# Shaping a minibinder for a bacterial DUF6922 protein

The target, a DUF6922 domain-containing protein: MKKTMKLPRSLKPIFWSNNLNHLNIYKNKNYIIHQILIYGTMVDIRWLFKTYSKKEIIGVFVNKPSKNYPAEVYHFIKNYLLNLKNLELEADKYVTSVSGPVRQRASRSF

The starting binder, 65 residues long: MSLREEIEESRRQVRRKYEGKIRELERRGDLEAARELKADDREEARLNEYSARNYSKLKELLRNQ

Modelled complex:
Amino acid sequence: MKKTMKLPRSLKPIFWSNNLNHLNIYKNKNYIIHQILIYGTMVDIRWLFKTYSKKEIIGVFVNKPSKNYPAEVYHFIKNYLLNLKNLELEADKYVTSVSGPVRQRASRSF
Amino acid sequence: MSLREEIEESRRQVRRKYEGKIRELERRGDLEAARELKADDREEARLNEYSARNYSKLKELLRNQ
Repeated sequence: MKKTMKLPRSLKPIFWSNNLNHLNIYKNKNYIIHQILIYGTMVDIRWLFKTYSKKEIIGVFVNKPSKNYPAEVYHFIKNYLLNLKNLELEADKYVTSVSGPVRQRASRSF
Repeated sequence: MSLREEIEESRRQVRRKYEGKIRELERRGDLEAARELKADDREEARLNEYSARNYSKLKELLRNQ
């Protein structure tokens, strides 16, 4: 399937200082996926799954972590949206402490 | 299962996950560690409820297309 080069204009707030016309769904895949997962509305998330396969989204999330997630968003994305409850991931690679304290425990049984 | 029932079941599962260890720590007098686990229990329950409510909204959006 051939994906369009243009992103919906409703995504403009998510991409901040980036001009939406300079983003490419193939070249900027990792960035687009993470930004929508972190900041997107449910409508934006629907667009994401129509643009990329679930396998692609999971691959980026798991293999290319981004340390910009609030704890609540990380928990939702990992355990509900992507259904990865049984996959052990290092939360420290995703969850930021910028918006407040993040509880961390040195326990492999967590 | 309704959303309310799912959240209630999730709360029970989280409580069961932590309660045995919390009681053991209290029995040993390690009250600071017990307090930390009680906070973890509450935080995990909070995160589960947040996620369940948002996922329910997403499923409704996808169904209504």

The site is mostly helical. Target Met42, Val43, Phe76 and Tyr80 offer nonpolar surface, while Arg46, Glu72, His75 and Arg105 supply charged and polar groups. The binder meets them mainly with its second helix.

Nothing here is measured: all structures and effects come from computational prediction. Each design is compared with the parent sequence, the best one up to that point, and every swap is in the binder.

## Design 1

What does Leu47→Ala/Ser51→Asp/Leu58→Phe/Gln65→Arg do?

Result: Predicted affinity falls steeply, and the binder has no reliable placement. In the parent, Leu47 rests on target Glu72 and His75, and Ser51 nestles against target Phe76 and Tyr80. Lost packing and a charge beside aromatic rings are plausible causes, though neither is isolated.

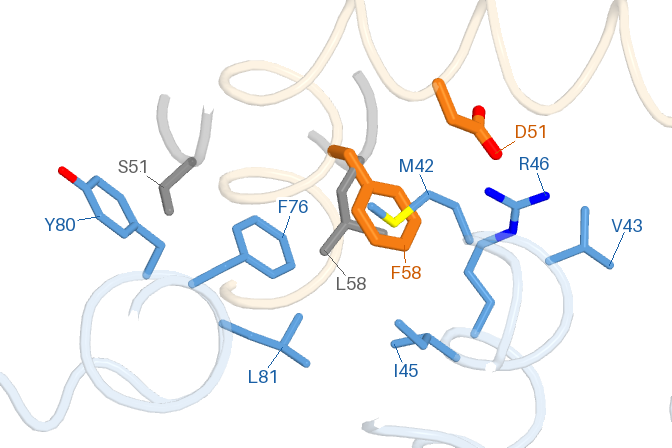
Leu58→Phe/Ser51→Asp near target Met42, Phe76 and Tyr80, with old side chains gray, new ones orange and target residues blue. Here and below, any dashes link polar atoms that lie close in one sampled model; a bond that most other predictions lack is treated as absent in the text.

## Design 2

How does Tyr18→Val/Leu47→Thr/Asn54→Phe fare?

Result: It comes out far behind in the prediction, with no dependable complex. Threonine may cover target Glu72 and His75 less well than leucine, and phenylalanine may crowd target Met42 and Phe76. The parent's Tyr18, on the first helix, only grazes the target.

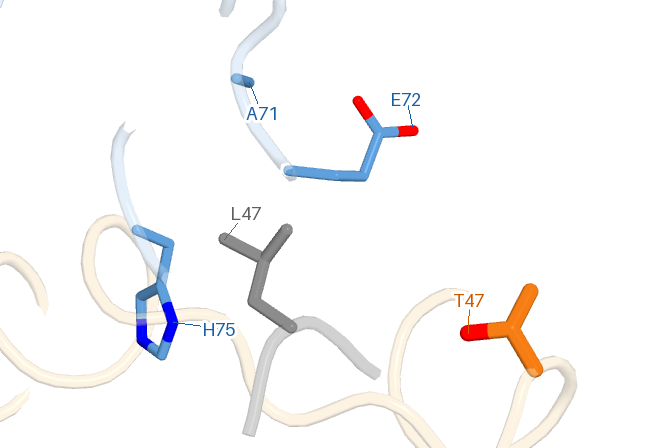
Leu47→Thr overlaid on the parent's pose, beside target Ala71, Glu72 and His75.

## Design 3

What follows from Arg46→Lys/Ser51→Ala/Ala52→Ile/Leu61→Glu?

Result: The modelled interaction gets much weaker, and its geometry is uncertain. Binder Leu61 normally lies against target Met42 and Val43, poor company for a carboxylate. Lysine might also miss arginine's salt bridge to target Glu72.

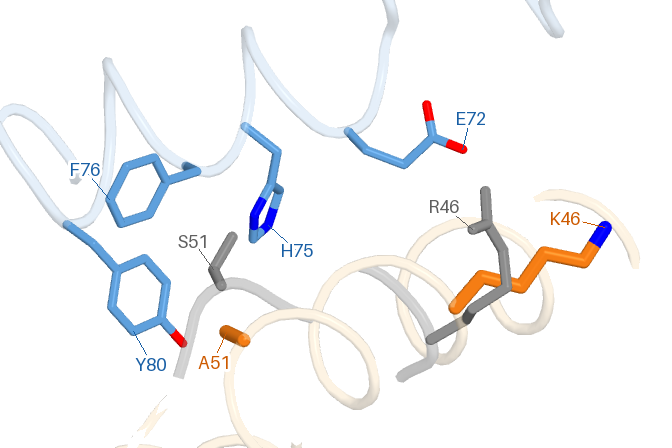
Ser51→Ala/Arg46→Lys on the parent's pose, with target Glu72, His75, Phe76 and Tyr80.

## Design 4

What happens with Asn54→Gln alone?

Result: Predicted affinity rises sharply, making this the parent sequence. Glutamine keeps the amide, reaches one carbon farther and still touches target Met42 and Phe76. Elsewhere, binder Glu36 gains a salt bridge to target Arg108, and binder Tyr50 meets target Val73. The helix may sit better, since the local contacts alone do not explain the gain.

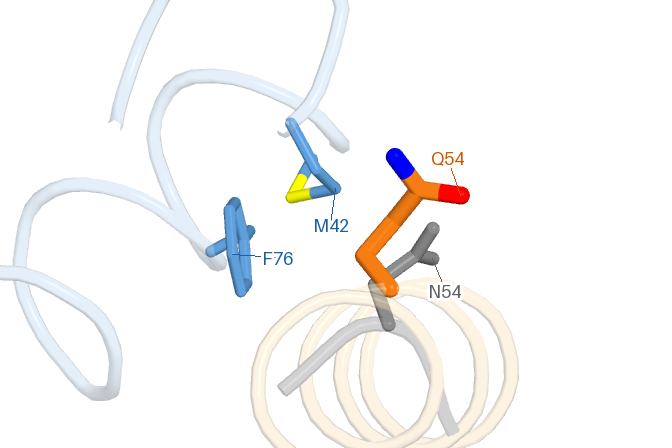
Asn54→Gln beside target Met42 and Phe76.

## Design 5

Where does Ile7→Glu/Asp40→Glu/Tyr50→Glu/Ser51→Trp land?

Result: Far behind in the prediction, without a trustworthy pose. Binder Tyr50 covers target Glu72, Val73 and Phe76 in the parent, so glutamate there would trade a ring for likely charge repulsion. Tryptophan probably overfills the space that serine occupies.

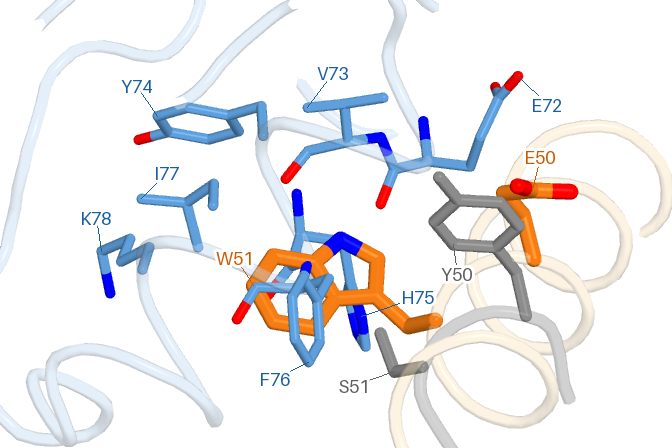
Ser51→Trp/Tyr50→Glu on the parent's pose, near target Glu72, Val73 and Phe76.

## Design 6

How about Gly20→Ser/Arg46→Lys/Leu47→Ala/Tyr50→Ile?

Result: Predicted affinity is much lower, and no clear binding mode emerges. Gly20 lies off the interface, but the parent's Arg46, Leu47 and Tyr50 all engage target Glu72. Shortening them together probably loosens that patch.

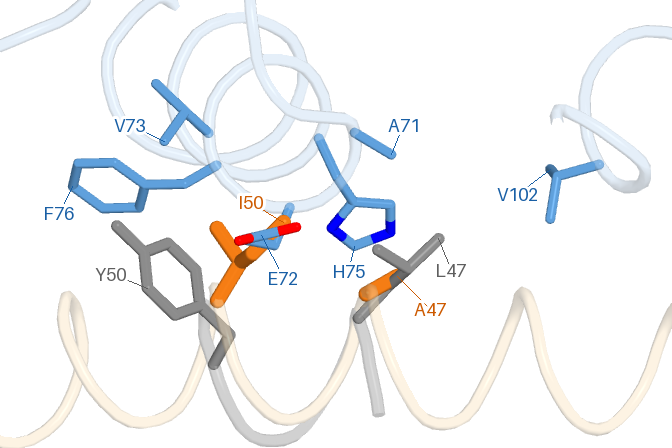
Leu47→Ala/Tyr50→Ile on the parent's pose, against target Glu72, His75 and Phe76.

## Design 7

What does Leu58→Phe do by itself?

Result: Predicted affinity is about level, so the parent stays. Leucine touches target Met42, whereas the ring also reaches target Ile45, Arg46, Phe49 and Leu81. Meanwhile, binder Leu47 and Tyr50 lose target Ala71 and Val73 respectively, which may offset the added packing.

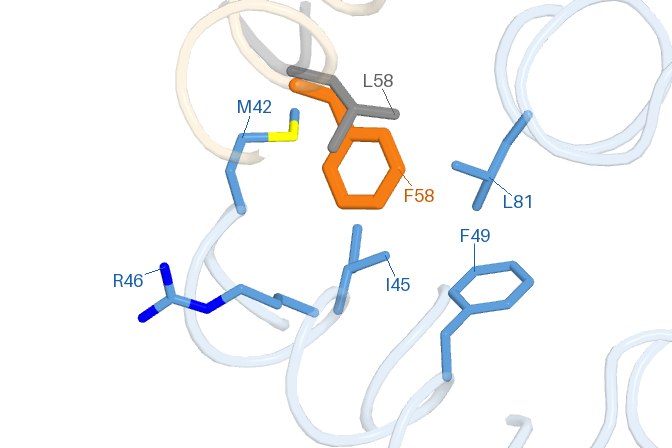
Leu58→Phe among target Met42, Ile45, Arg46, Phe49 and Leu81.

## Design 8

How does Tyr18→Leu/Tyr50→Leu/Leu62→Trp compare?

Result: The modelled interaction is far weaker, with the binder's position unresolved. Leucine may not replace the broad face of binder Tyr50, and tryptophan may be too bulky where binder Leu62 meets target Arg46.

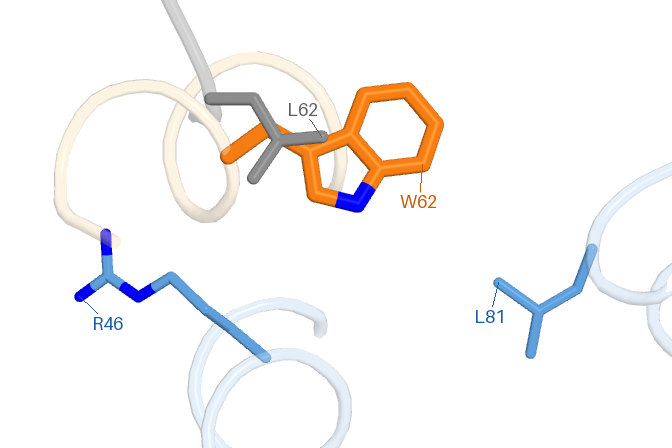
Leu62→Trp on the parent's pose, near target Arg46 and Leu81.

## Design 9

What comes of Arg4→Glu/Asn48→Glu/Tyr55→Phe?

Result: Predicted affinity is higher, and all three swaps carry forward. Binder Glu48 keeps asparagine's hydrogen bond to target His75 and now both bonds to and leans on target Tyr80. That plausibly outweighs the lost bond between binder Ser51 and target His75, although no swap is tested alone. Binder Phe55 preserves the aromatic packing on target Phe76 and Tyr80, while position 4 makes no lasting contact.

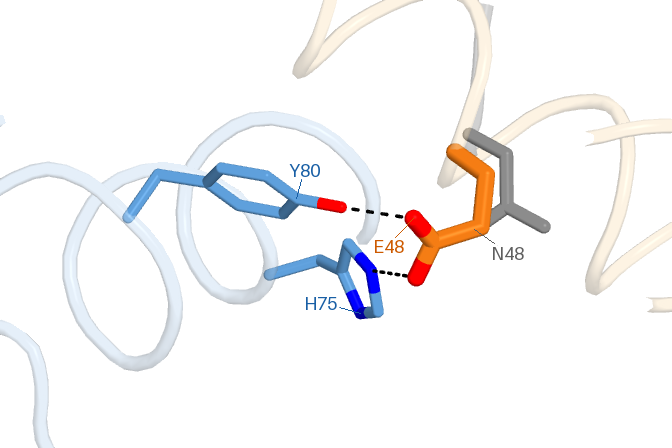
Asn48→Glu with target His75 and Tyr80.

## Design 10

What is the effect of Gln54→Asp?

Result: Predicted affinity falls a long way, leaving no credible pose. The parent's Gln54 lies against target Phe76. Aspartate is shorter and charged, and since asparagine also trails glutamine, both reach and neutrality seem to matter.

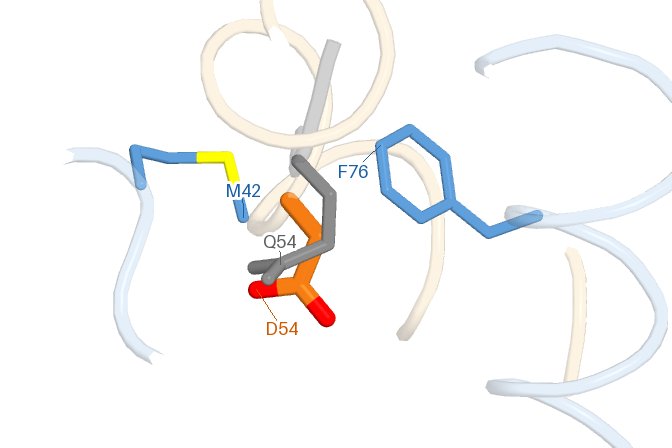
Gln54→Asp on the parent's pose, beside target Met42 and Phe76.

## Design 11

How does Glu36→Arg/Asp40→Glu/Leu47→Ala/Ser51→Asp turn out?

Result: It finishes far behind in the prediction and cannot be placed reliably. As in design 1, it strips away leucine's packing and puts a charge by target Phe76 and Tyr80. The salt bridges from binder Asp40 to target Arg105 and Arg108 may suffer too.

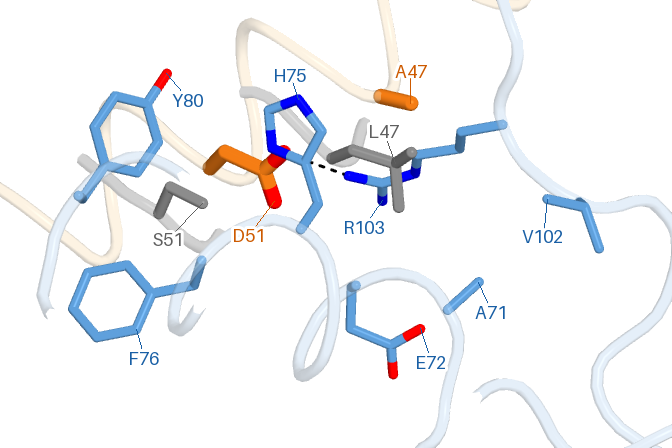
Ser51→Asp/Leu47→Ala near target Glu72, His75, Phe76 and Tyr80.

## Design 12

What about Leu37→Tyr/Asp40→Glu/Glu43→Lys?

Result: Predicted affinity is lower. Position 37 leaves target Phe110, and position 40 loses its salt bridges despite keeping its charge. The binder shifts, and its Arg46 parts from target Glu72. Any of the swaps could drive that movement.

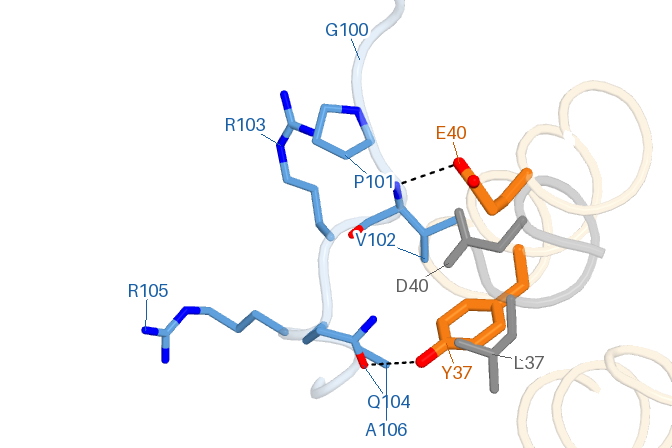
Asp40→Glu/Leu37→Tyr beside the target stretch from Gly100 to Ala106.

## Design 13

Where does Ala39→Gly/Glu48→Leu/Ser51→His/Phe55→Ile lead?

Result: To a much weaker modelled interaction, with no settled arrangement. Leucine cannot make the hydrogen bonds that binder Glu48 offers target His75 and Tyr80. Histidine may crowd target Phe76 and Tyr80, while isoleucine takes away a ring that faces them.

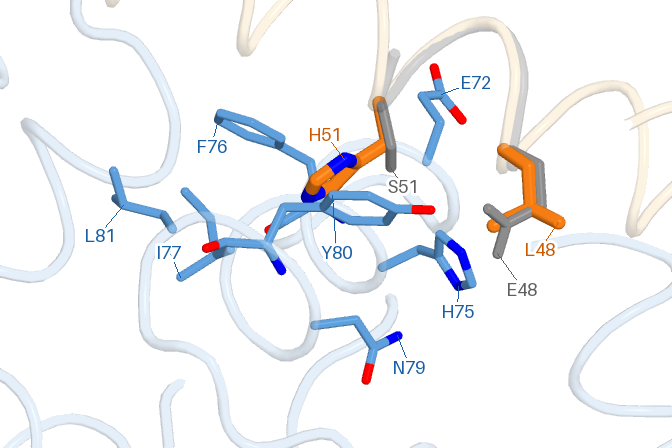
Ser51→His/Glu48→Leu on the parent's pose, with target His75, Phe76 and Tyr80.

## Design 14

What does Glu36→Gln/Phe55→Ile/Lys57→Trp bring?

Result: A large fall in predicted affinity. Binder Ile55 keeps target Tyr80 but loses target Phe76, and binder Leu62 slips off target Arg46. Positions 36 and 57 hardly engage the target before or after, so the missing ring is the likeliest cause.

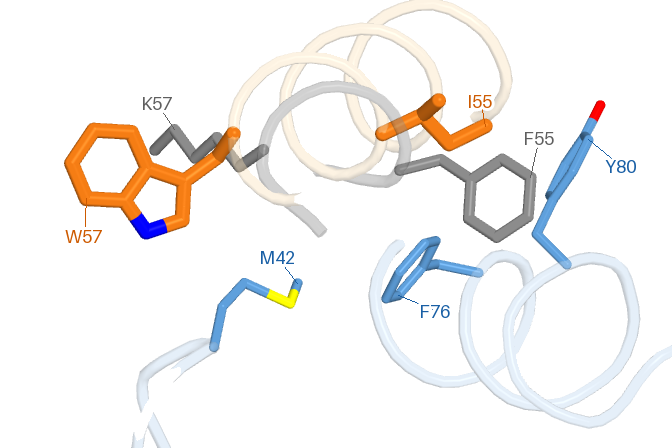
Phe55→Ile/Lys57→Trp near target Met42, Phe76 and Tyr80.

## Design 15

How does Lys21→Gly/Leu47→Phe/Gln54→Phe/Gln65→Phe perform?

Result: Predicted affinity is far lower, and the pose is in doubt. Rings may fit badly where binder Leu47 meets target Ala71, Glu72 and His75, or where binder Gln54 meets target Phe76. Glycine could also destabilize the first helix.

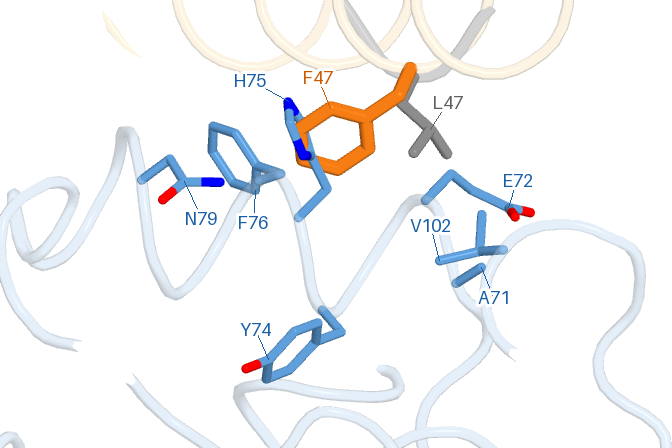
Leu47→Phe on the parent's pose, against target Ala71, Glu72 and His75.

## Design 16

What happens with Glu36→Asn/Ser51→Ala/Ala52→Ile/Leu58→Phe?

Result: It comes out ahead in the prediction, and all four swaps are kept. Binder Ala51 holds serine's place against target Phe76 and Tyr80, and binder Ile52 adds contact with the latter. Binder Phe58 extends from target Met42 to Ile45, Arg46, Phe49 and Leu81. On the binder's polar stretch, Asn36 makes no stable contact and Asp40 loses its bridge to target Arg105. Broader nonpolar packing probably helps, but Leu58→Phe alone is neutral in design 7, so it cannot take sole credit.

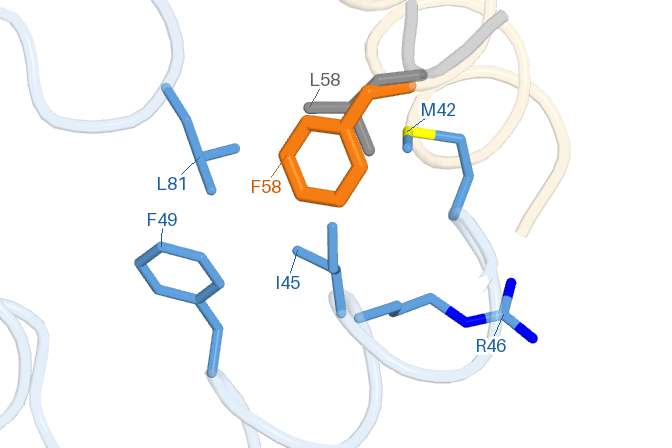
Leu58→Phe surrounded by target Met42, Ile45, Arg46, Phe49 and Leu81.

## The overall best

Design 16 leads, with predicted affinity far higher than the start. It carries Arg4→Glu/Glu36→Asn/Asn48→Glu/Ser51→Ala/Ala52→Ile/Asn54→Gln/Tyr55→Phe/Leu58→Phe.

Its sequence: MSLEEEIEESRRQVRRKYEGKIRELERRGDLEAARNLKADDREEARLEEYAIRQFSKFKELLRNQ

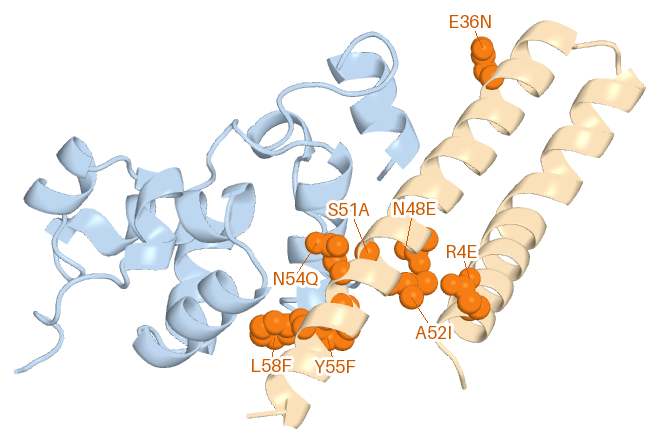
The final complex, with the target pale blue, the binder pale orange and side chains that differ from the start as orange spheres.

## What does this target want?

The predictions favor a helix with a largely nonpolar face. Around target Phe76 and Tyr80, that means aromatic rings at binder positions 50 and 55, a small uncharged residue at 51 and glutamine at 54, the best-isolated preference. Isoleucine fits at 52, leucine or phenylalanine at 58, and leucines at 47, 61 and 62 complete the face. Polar contacts border it: binder Arg46 pairs with target Glu72, and binder Glu48 bonds to target His75 and Tyr80.

The predictions argue most directly against aspartate at 54. From combined swaps, and so less certainly, they also disfavor bulk or charge at 51, acids at 50 or 61, replacing Leu47 or Asp40, and removing the ring at 50 or 55.